Side-chain swaps in a minibinder for 3-hydroxyacyl-[acyl-carrier-protein] dehydratase

The target is 3-hydroxyacyl-[acyl-carrier-protein] dehydratase from Bacilli.

Target sequence: MINIETIMKLLPHSYPFLLVDKVVSYKKGVIECRKNITINEPYFQGHFPKQPVVPGVLMIEMAAQSAGLLCILDYIGLEEIDKIVDYEAITNKVGYLASVKNFKFKKLVMPGDQLRIICELQSNLGKLLGIDAVILDEEGKEVASGKMLVSKNED

Starting binder: SKFDFIFVKPKSLFDINVGSFRLSDDVYILVEKFPDKYSVLVRTKYDSYFFTYDDKNLKLLSSFGDGPDVDEIIKLVKEVIKEFEKS

The predicted pose of the binder on its target:
């Protein structure tokens, strides 16, 4: 649905810390993103020698970046992406991760795995957005899940 | 601009390996503990850093941004790990 070239314009993150490869689906309040895990991920040089495992905190970051895309798409609308002239105005809508709650990790993730990252808006509390995140493997089994509070940027 | 430590405690034994620390409006740190190692993500307004820490060796594995002196970030990470051990 949305490719990496567009994601690179919408999010302020860059290599090697842009951790979302594709938007698979979107509707208001709900997004599904994809992250492919390859042996070439830079953190595998040390996490861990002879046993490459994706860090749980980086899976939280994948969820946070997916939540950022959700907020941007809710703001601009999917149909308006091709009409964007001022990407800086759009990227200023990326909020900050204010808190992480009740994150659980149920399965190790290794090179060769494909992650499905699903974020859903649950509450709008003025300057804070409550977002639920679920990360699934390719077969739909839960890898991780949790709750995030994201601050809104620029009224 | 001031650093405050905010501890997010796991609710169950399964989640005891992860903590989050909000040090300021612009600095957020996630720590994951393994039996003899830590993994640490530092997020600032403009930068991100991912470290591993074992046997007193802190290693920067990936980063993004042109932010402040990495030595300042390393010092901060070591302090956060100490606070995580107290909890």
């Amino acid at each position: 649905m949305i490719n990496i070239e567009t994601i690179m314009k919408l999010l302020p993150h860059s290599y090697p810390f842009l951790l979302v490869d594709k938007v698979v689906s979107y509707k208001k309040g709900v997004i599904e993103c994809r992250k492919n895990i390859t042996i070439n991920e830079p953190y595998f040089q040390g996490h861990f020698p002879k046993q490459p495992v994706v860090p749980g905190v980086l899976m939280i970051e994948m969820a946070a970046q997916s939540a950022g895309l959700l907020c941007i798409l809710d703001y601009i609308g999917l149909e308006e992406i091709d009409k964007i002239v001022d990407y800086e105005a759009i990227t200023n809508k990326v909020g900050y991760l204010a808190s992480v709650k009740n994150f659980k990790f149920k399965k190790l993730v290794m090179p060769g795995d494909q992650l499905r990252i699903i974020c859903e808006l649950q509450s709008n509390l003025g300057k804070l957005l409550g977002i639920d995140a679920v990360i699934l493997d390719e077969e739909g089994k839960e890898v991780a899940s949790g709750k995030m509070l994201v601050s809104k940027n620029e009224d | 601009s001031k650093f405050d430590f905010i501890f997010v405690k796991p609710k169950s034994l399964f989640d005891i390996n992860v903590g989050s620390f909000r040090l300021s409006d612009d600095v957020y740190i996630l720590v994951e503990k393994f039996p003899d190692k830590y993994s640490v993500l530092v997020r600032t307004k403009y930068d991100s850093y991912f470290f591993t820490y074992d046997d007193k060796n802190l290693k920067l594995l990936s980063s993004f941004g042109d932010g402040p002196d990495v030595d300042e970030i390393i010092k901060l990470v070591k302090e956060v790990i100490k606070e995580f051990e107290k909890s």

Every structure and outcome here is computed, and none comes from a binding measurement.

1. I'd call S48I+F64L a predicted loser against the starting binder, our first template. The binder's F64 lies against target S14 and F17, whereas the smaller leucine keeps only F17. Isoleucine at 48 meets target F17 just as serine does, but binder L41 loses touch with that ring. Either swap could be responsible.

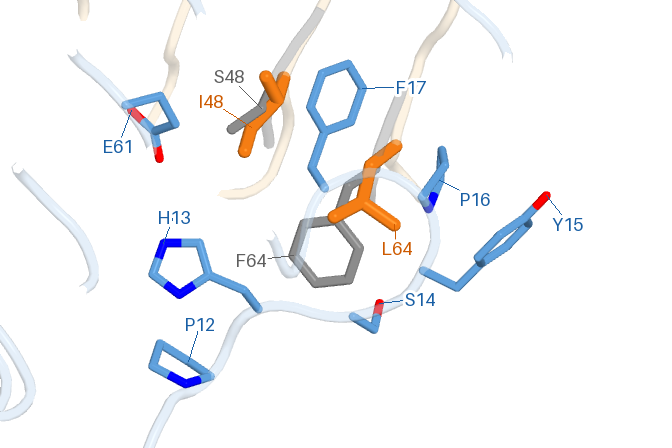
S48I and F64L near target S14, F17 and E61, with old side chains in gray, new ones in orange and target residues in blue. Here and below, any dashes link polar atoms that lie close in one sampled model; a bond that most other predictions lack is treated as absent in the text.

2. K9D+S48I renders the binder less sticky in the prediction. Reversing the charge at loop position 9 creates a salt bridge to target K104, yet binder L41 again loses target F17. I suspect the isoleucine, which branches close to the backbone and may crowd that area.

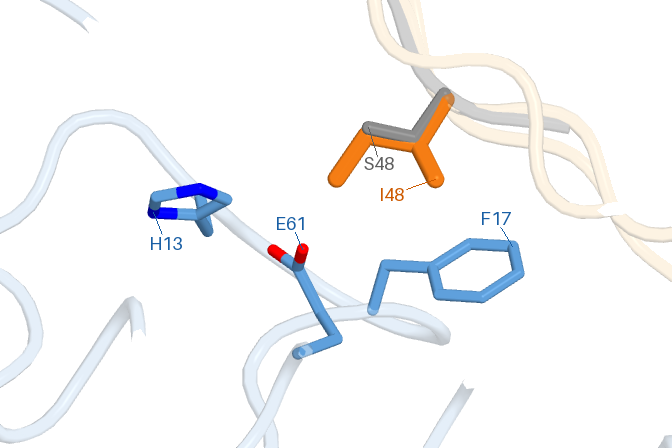
S48I beside target H13, F17 and E61.

3. From what the model says, K11E+S48I likely diminishes binding. The new loop glutamate reaches target K104, but binder V18 parts from target F105, and binder L41 from target F17. That last loss accompanies S48I with each of its partners, which strengthens the suspicion.

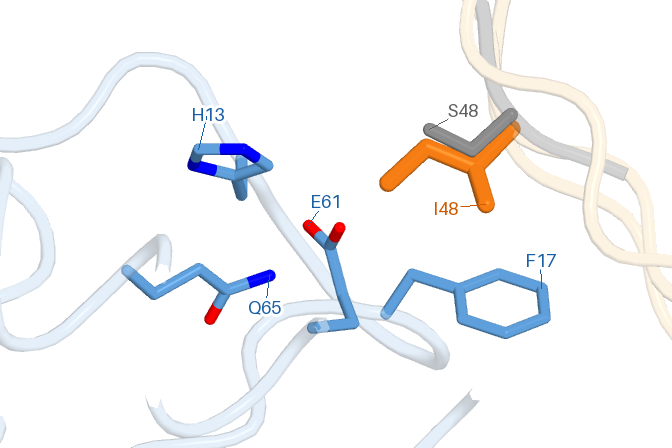
S48I with target H13, F17, E61 and Q65.

4. Following L30G+L61D+F64N, the complex is predicted to be far less stable, with no reliable docking arrangement. In the template, binder L30 covers target V57 and I60, binder L61 rests on target Y43, Q45 and G46, and binder F64 meets target S14 and F17. Replacing all three with glycine or polar residues probably strips away too much hydrophobic surface.

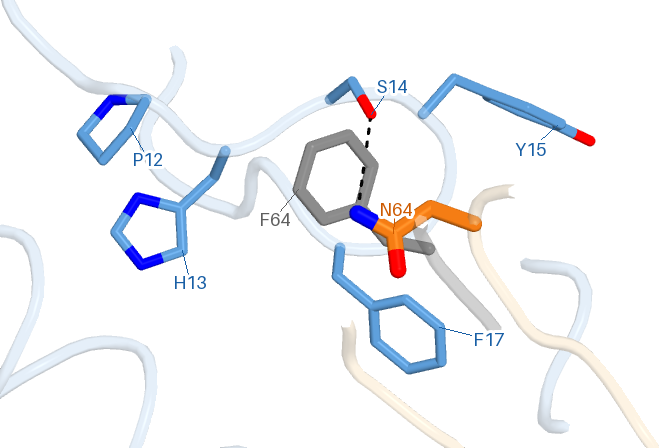
F64N near target P12, H13, S14 and F17.

5. I'd count S48T+F50Y as a loser for predicted binding, and its placement is uncertain. Binder F50, on the fourth strand, normally nestles among target F17, Y43, P55 and L58. Tyrosine may put a hydroxyl into that greasy pocket without a partner, while threonine brings isoleucine-like branching to position 48. I can't separate the two.

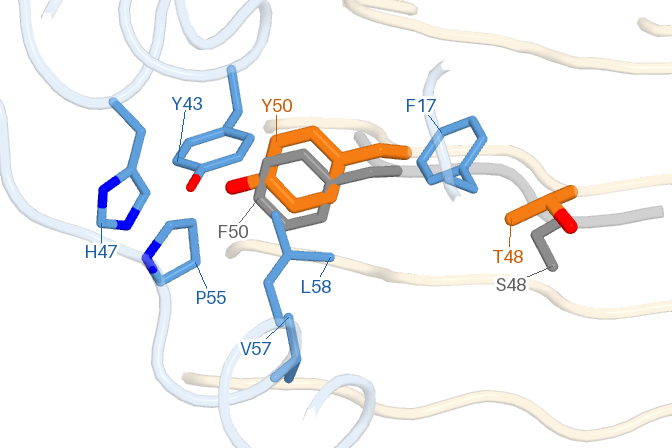
S48T and F50Y with target F17, Y43, P55 and L58.

6. F14Y+E32Q+S62G makes the modelled binder much less sticky and leaves it without a trustworthy pose. Binder E32, on the second strand, hydrogen-bonds to the backbone of target G56 and V57, and neutral glutamine may hold those NH groups less well than a carboxylate. Glycine also removes the binder side chain that touches target P42. Binder F14 has no steady contact to lose.

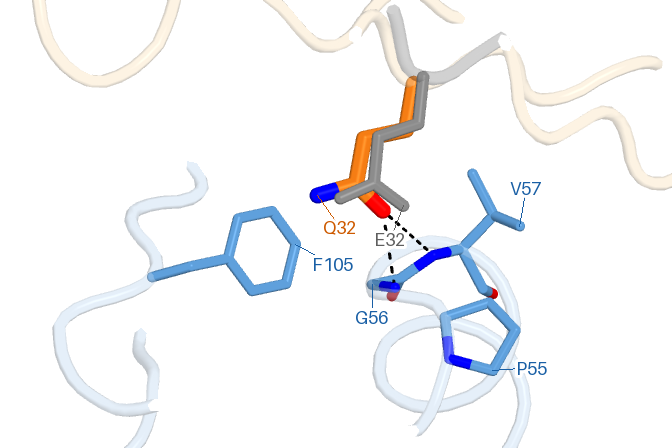
E32Q near target P55, G56 and V57.

7. Going by the model, L30A+F64W likely weakens binding. Tryptophan spreads onto target P12 and H13 and adds a hydrogen bond to target S14. Alanine, however, keeps target V57 but falls short of I60, and binder S62 loses target P42. Those losses may outweigh the gains, although tryptophan could itself be a poor fit.

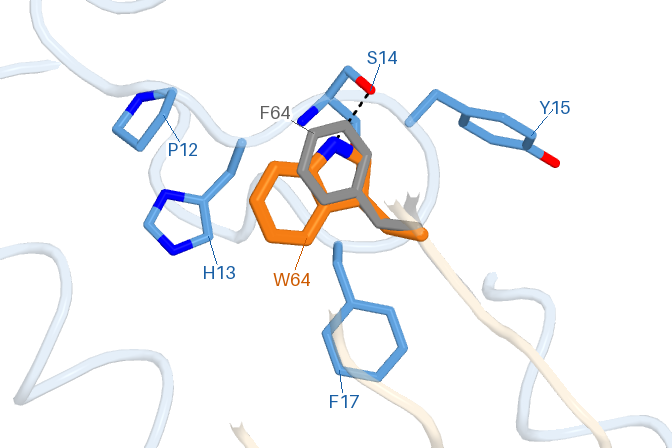
F64W beside target P12, H13, S14 and F17.

8. Following K37L+F50H, the computed complex is far less stable, and the binder has no convincing position. Leucine seems a reasonable substitute for the lysine that lies against target F48. Histidine is smaller and more polar than phenylalanine, so the pocket around binder position 50 is my likelier culprit.

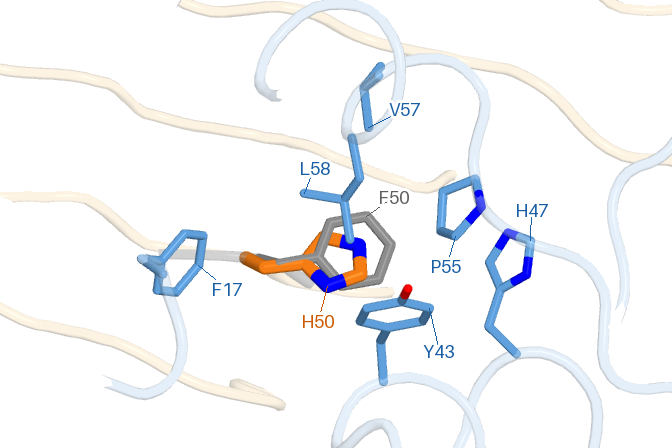
F50H among target F17, Y43, P55 and L58.

9. I'd call D15W+T52H a heavy loser in predicted binding, with no dependable pose to inspect. Binder T52 sits against target H47, where a histidine ring may not fit. Binder D15 is a loop residue without a steady partner, and a bulky tryptophan there could also be disruptive.

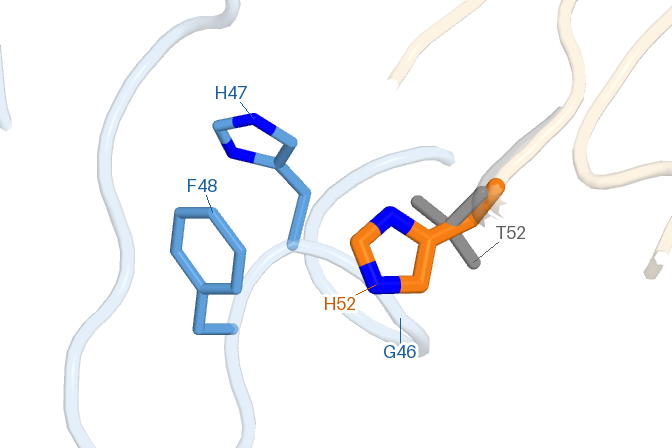
T52H near target G46, H47 and F48.

10. F14W+F34I leaves the binder about as sticky as the template, by prediction. Tryptophan brings the binder's loop onto target F48 and L108, and isoleucine keeps the old ring's contact with target F48. Meanwhile, binder L41 loses target V57. Position 34 appears to tolerate a nonaromatic hydrophobe, at least in this pairing.

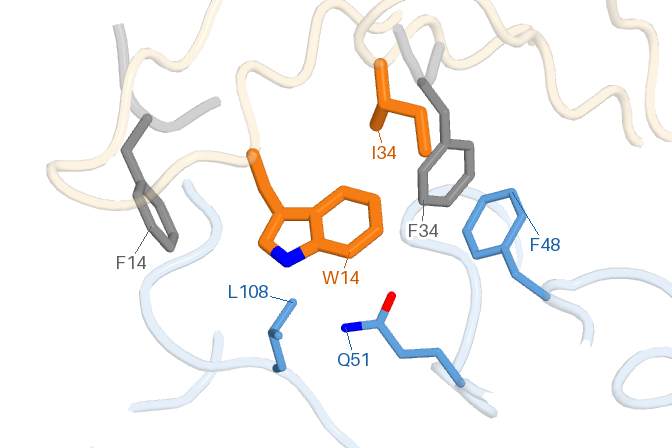
F14W and F34I near target F48, Q51 and L108, with the old binder overlaid on the new pose.

11. The model says E32M+S63F+F64Y likely diminishes binding sharply, and it cannot place the binder with confidence. Methionine cannot reproduce glutamate's hydrogen bonds to the backbone of target G56 and V57. The other swaps add bulk to the fifth strand, where binder S63 only grazes target P16, so crowding may contribute.

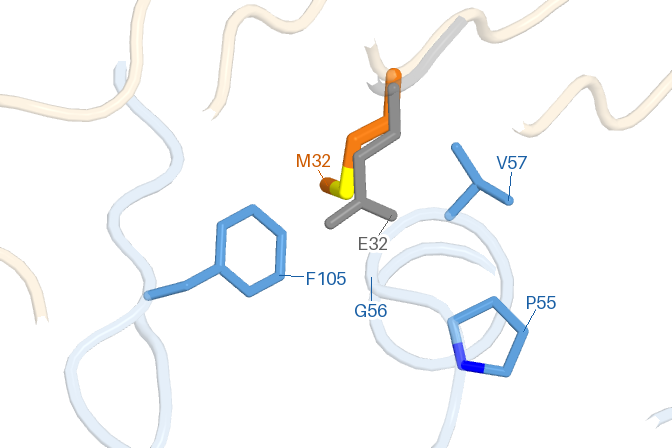
E32M beside target P55, G56 and V57.

12. Following K9D+Y28L+P35K, the predicted complex is more stable, and this mutant becomes the template. Lysine 35 hydrogen-bonds to target Q51, where proline had no steady contact. Leucine 28 keeps target L97 but gives up S99 and V100, and aspartate 9 finds no lasting partner. Binder R22, E32 and F34 pick up target A98, P55 and L108 respectively, while binder F64 loses target S14. The binder may be settling differently, and no single swap can take the credit.

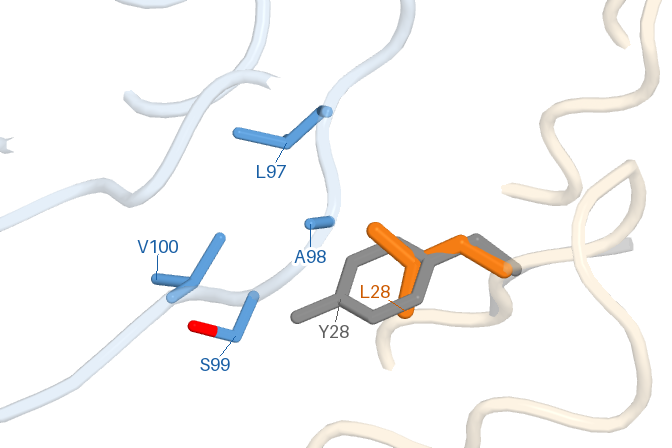
Y28L with target L97, A98, S99 and V100.

13. I'd call D4M+L28Y neutral for predicted binding, so the template stays. The restored tyrosine touches target L97 as leucine does, and methionine drops the aspartate's contact with target V100. Elsewhere, gains such as binder V18 on target I60 come with losses such as binder F34 on target L108. This hints that Y28L is not the main source of the previous gain.

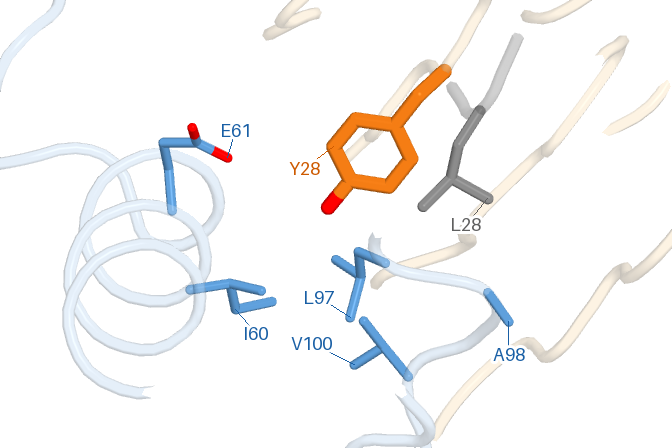
L28Y near target I60, L97, A98 and V100.

14. F14L+V18L renders the binder stickier in the model, and both swaps carry forward. In the template, binder F14 touches only target L108, whereas leucine lies along target F105, K106, K107 and L108. On the first strand, the longer side chain at 18 trades target V57 and F105 for I60. A better hydrophobic fit at either position could explain the gain.

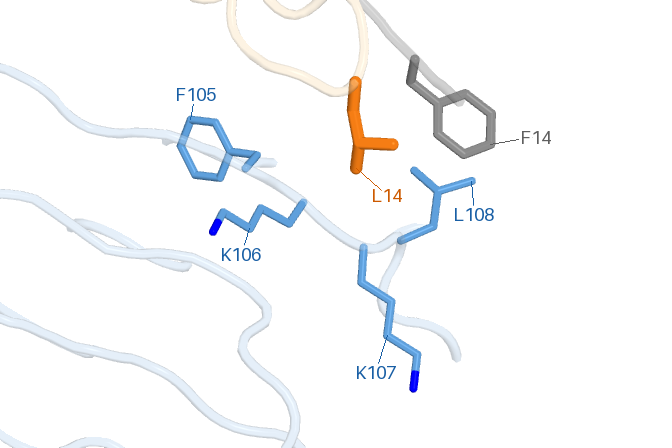
F14L beside target F105, K106, K107 and L108.

15. From what the model says, D9S+D25E likely has little effect on binding, so neither swap is kept. Serine loses a hydrogen bond that binder D9 makes to the backbone of target N102 in this template. Glutamate 25 leans on target Y96 as aspartate does. The bond from position 9 therefore looks dispensable.

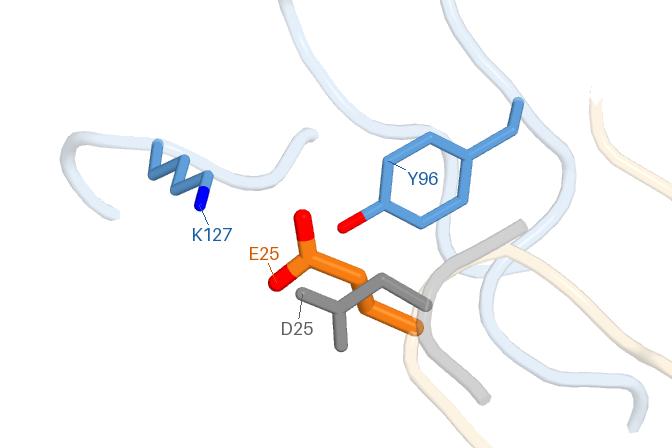
D25E with target Y96 and K127.

16. Following L14V+S39K+L41M, the modelled complex is far less stable and has no well-defined arrangement. On the binder's third strand, S39 hydrogen-bonds to target H47, and L41 fits against target F17, V57 and E61. A long, charged lysine may be hard to accommodate there. Methionine also changes the shape at 41, and valine shortens the loop side chain, so the blame stays open.

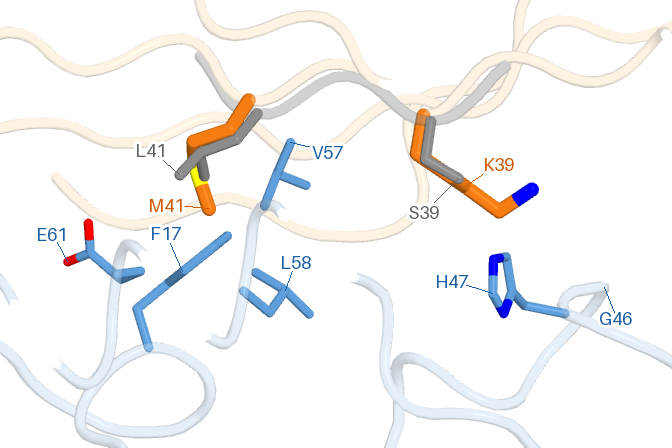
S39K and L41M near target F17, H47, V57 and E61.

17. I'd put E32D+T52A down as a predicted loser. Aspartate keeps the hydrogen bonds to the backbone of target G56 and V57, but it rests against V57 instead of P55. Alanine gives up threonine's contact with target H47 and only brushes G46. Retaining the carboxylate is not enough to protect this pair, perhaps because both side chains are shorter.

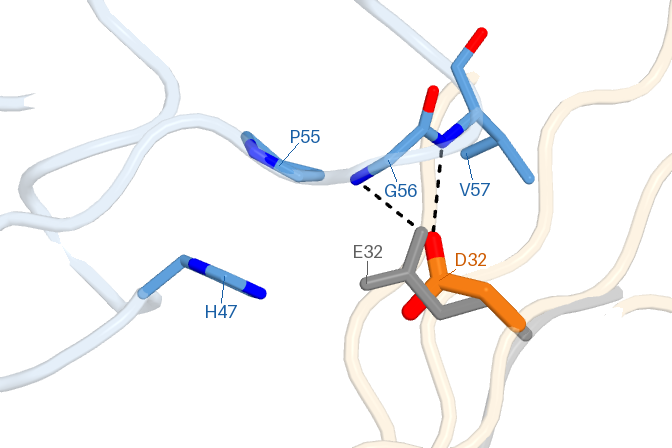
E32D with target H47, P55, G56 and V57.

18. K37L+S48L makes the binder stickier in the prediction and becomes the template. Leucine 37 keeps lysine's contact with target F48, and leucine 48 reaches target E61 as well as F17. Binder K35 gains target F48 and binder D25 hydrogen-bonds to target Y96, although binder S39 and T52 both lose target H47. Leucine branches farther from the backbone than isoleucine or threonine, which may suit position 48, but the template and partner swap also differ from those earlier mutants.

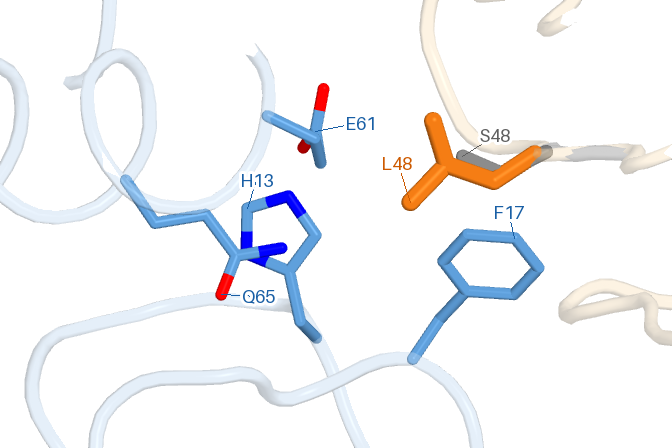
S48L beside target H13, F17, E61 and Q65.

That mutant is the best design overall. It carries K9D+F14L+V18L+Y28L+P35K+K37L+S48L, has a confidently modelled interface, and is predicted to bind far better than the starting binder.

Final binder: SKFDFIFVDPKSLLDINLGSFRLSDDVLILVEKFKDLYSVLVRTKYDLYFFTYDDKNLKLLSSFGDGPDVDEIIKLVKEVIKEFEKS

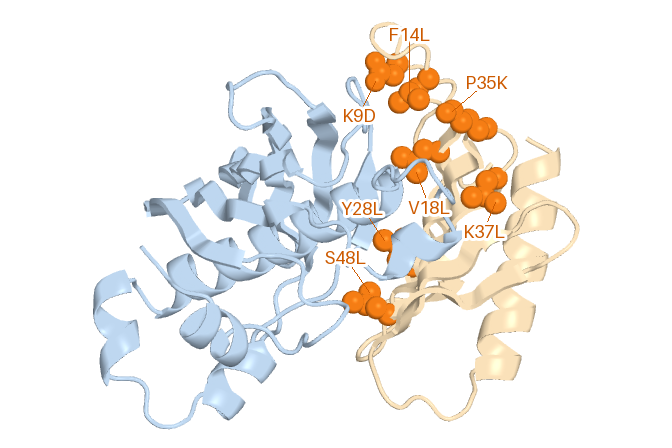
The whole final complex, with the target in pale blue, the binder in pale orange and side chains that differ from the start as orange spheres.

For this target, the predictions favor a binder sheet with a well-fitted hydrophobic face. Binder F50 fills the pocket formed by target F17, Y43, P55, V57 and L58, while binder L41, L48 and F64 also surround target F17. Binder L18 and L30 cover target I60, and binder F34 and L37 meet target F48. At the edges, binder L14 rests on target L108 and binder L61 on target Y43. Leucine features in every improving mutant, whereas added tryptophan never comes with an overall gain.

Among the polar contacts, the predictions most favor keeping binder E32 against the backbone of target G56 and V57. The final model also has a salt bridge from binder R43 to target E61, which no swap tests, and hydrogen bonds from binder K35 to target Q51 and from binder D25 to target Y96.

In the binder, the predictions argue against more polar rings at 50, isoleucine or threonine at 48, shrinking L30, and replacing E32, T52 or F64. All of these changes come bundled with other swaps, so treat them as leads to check individually.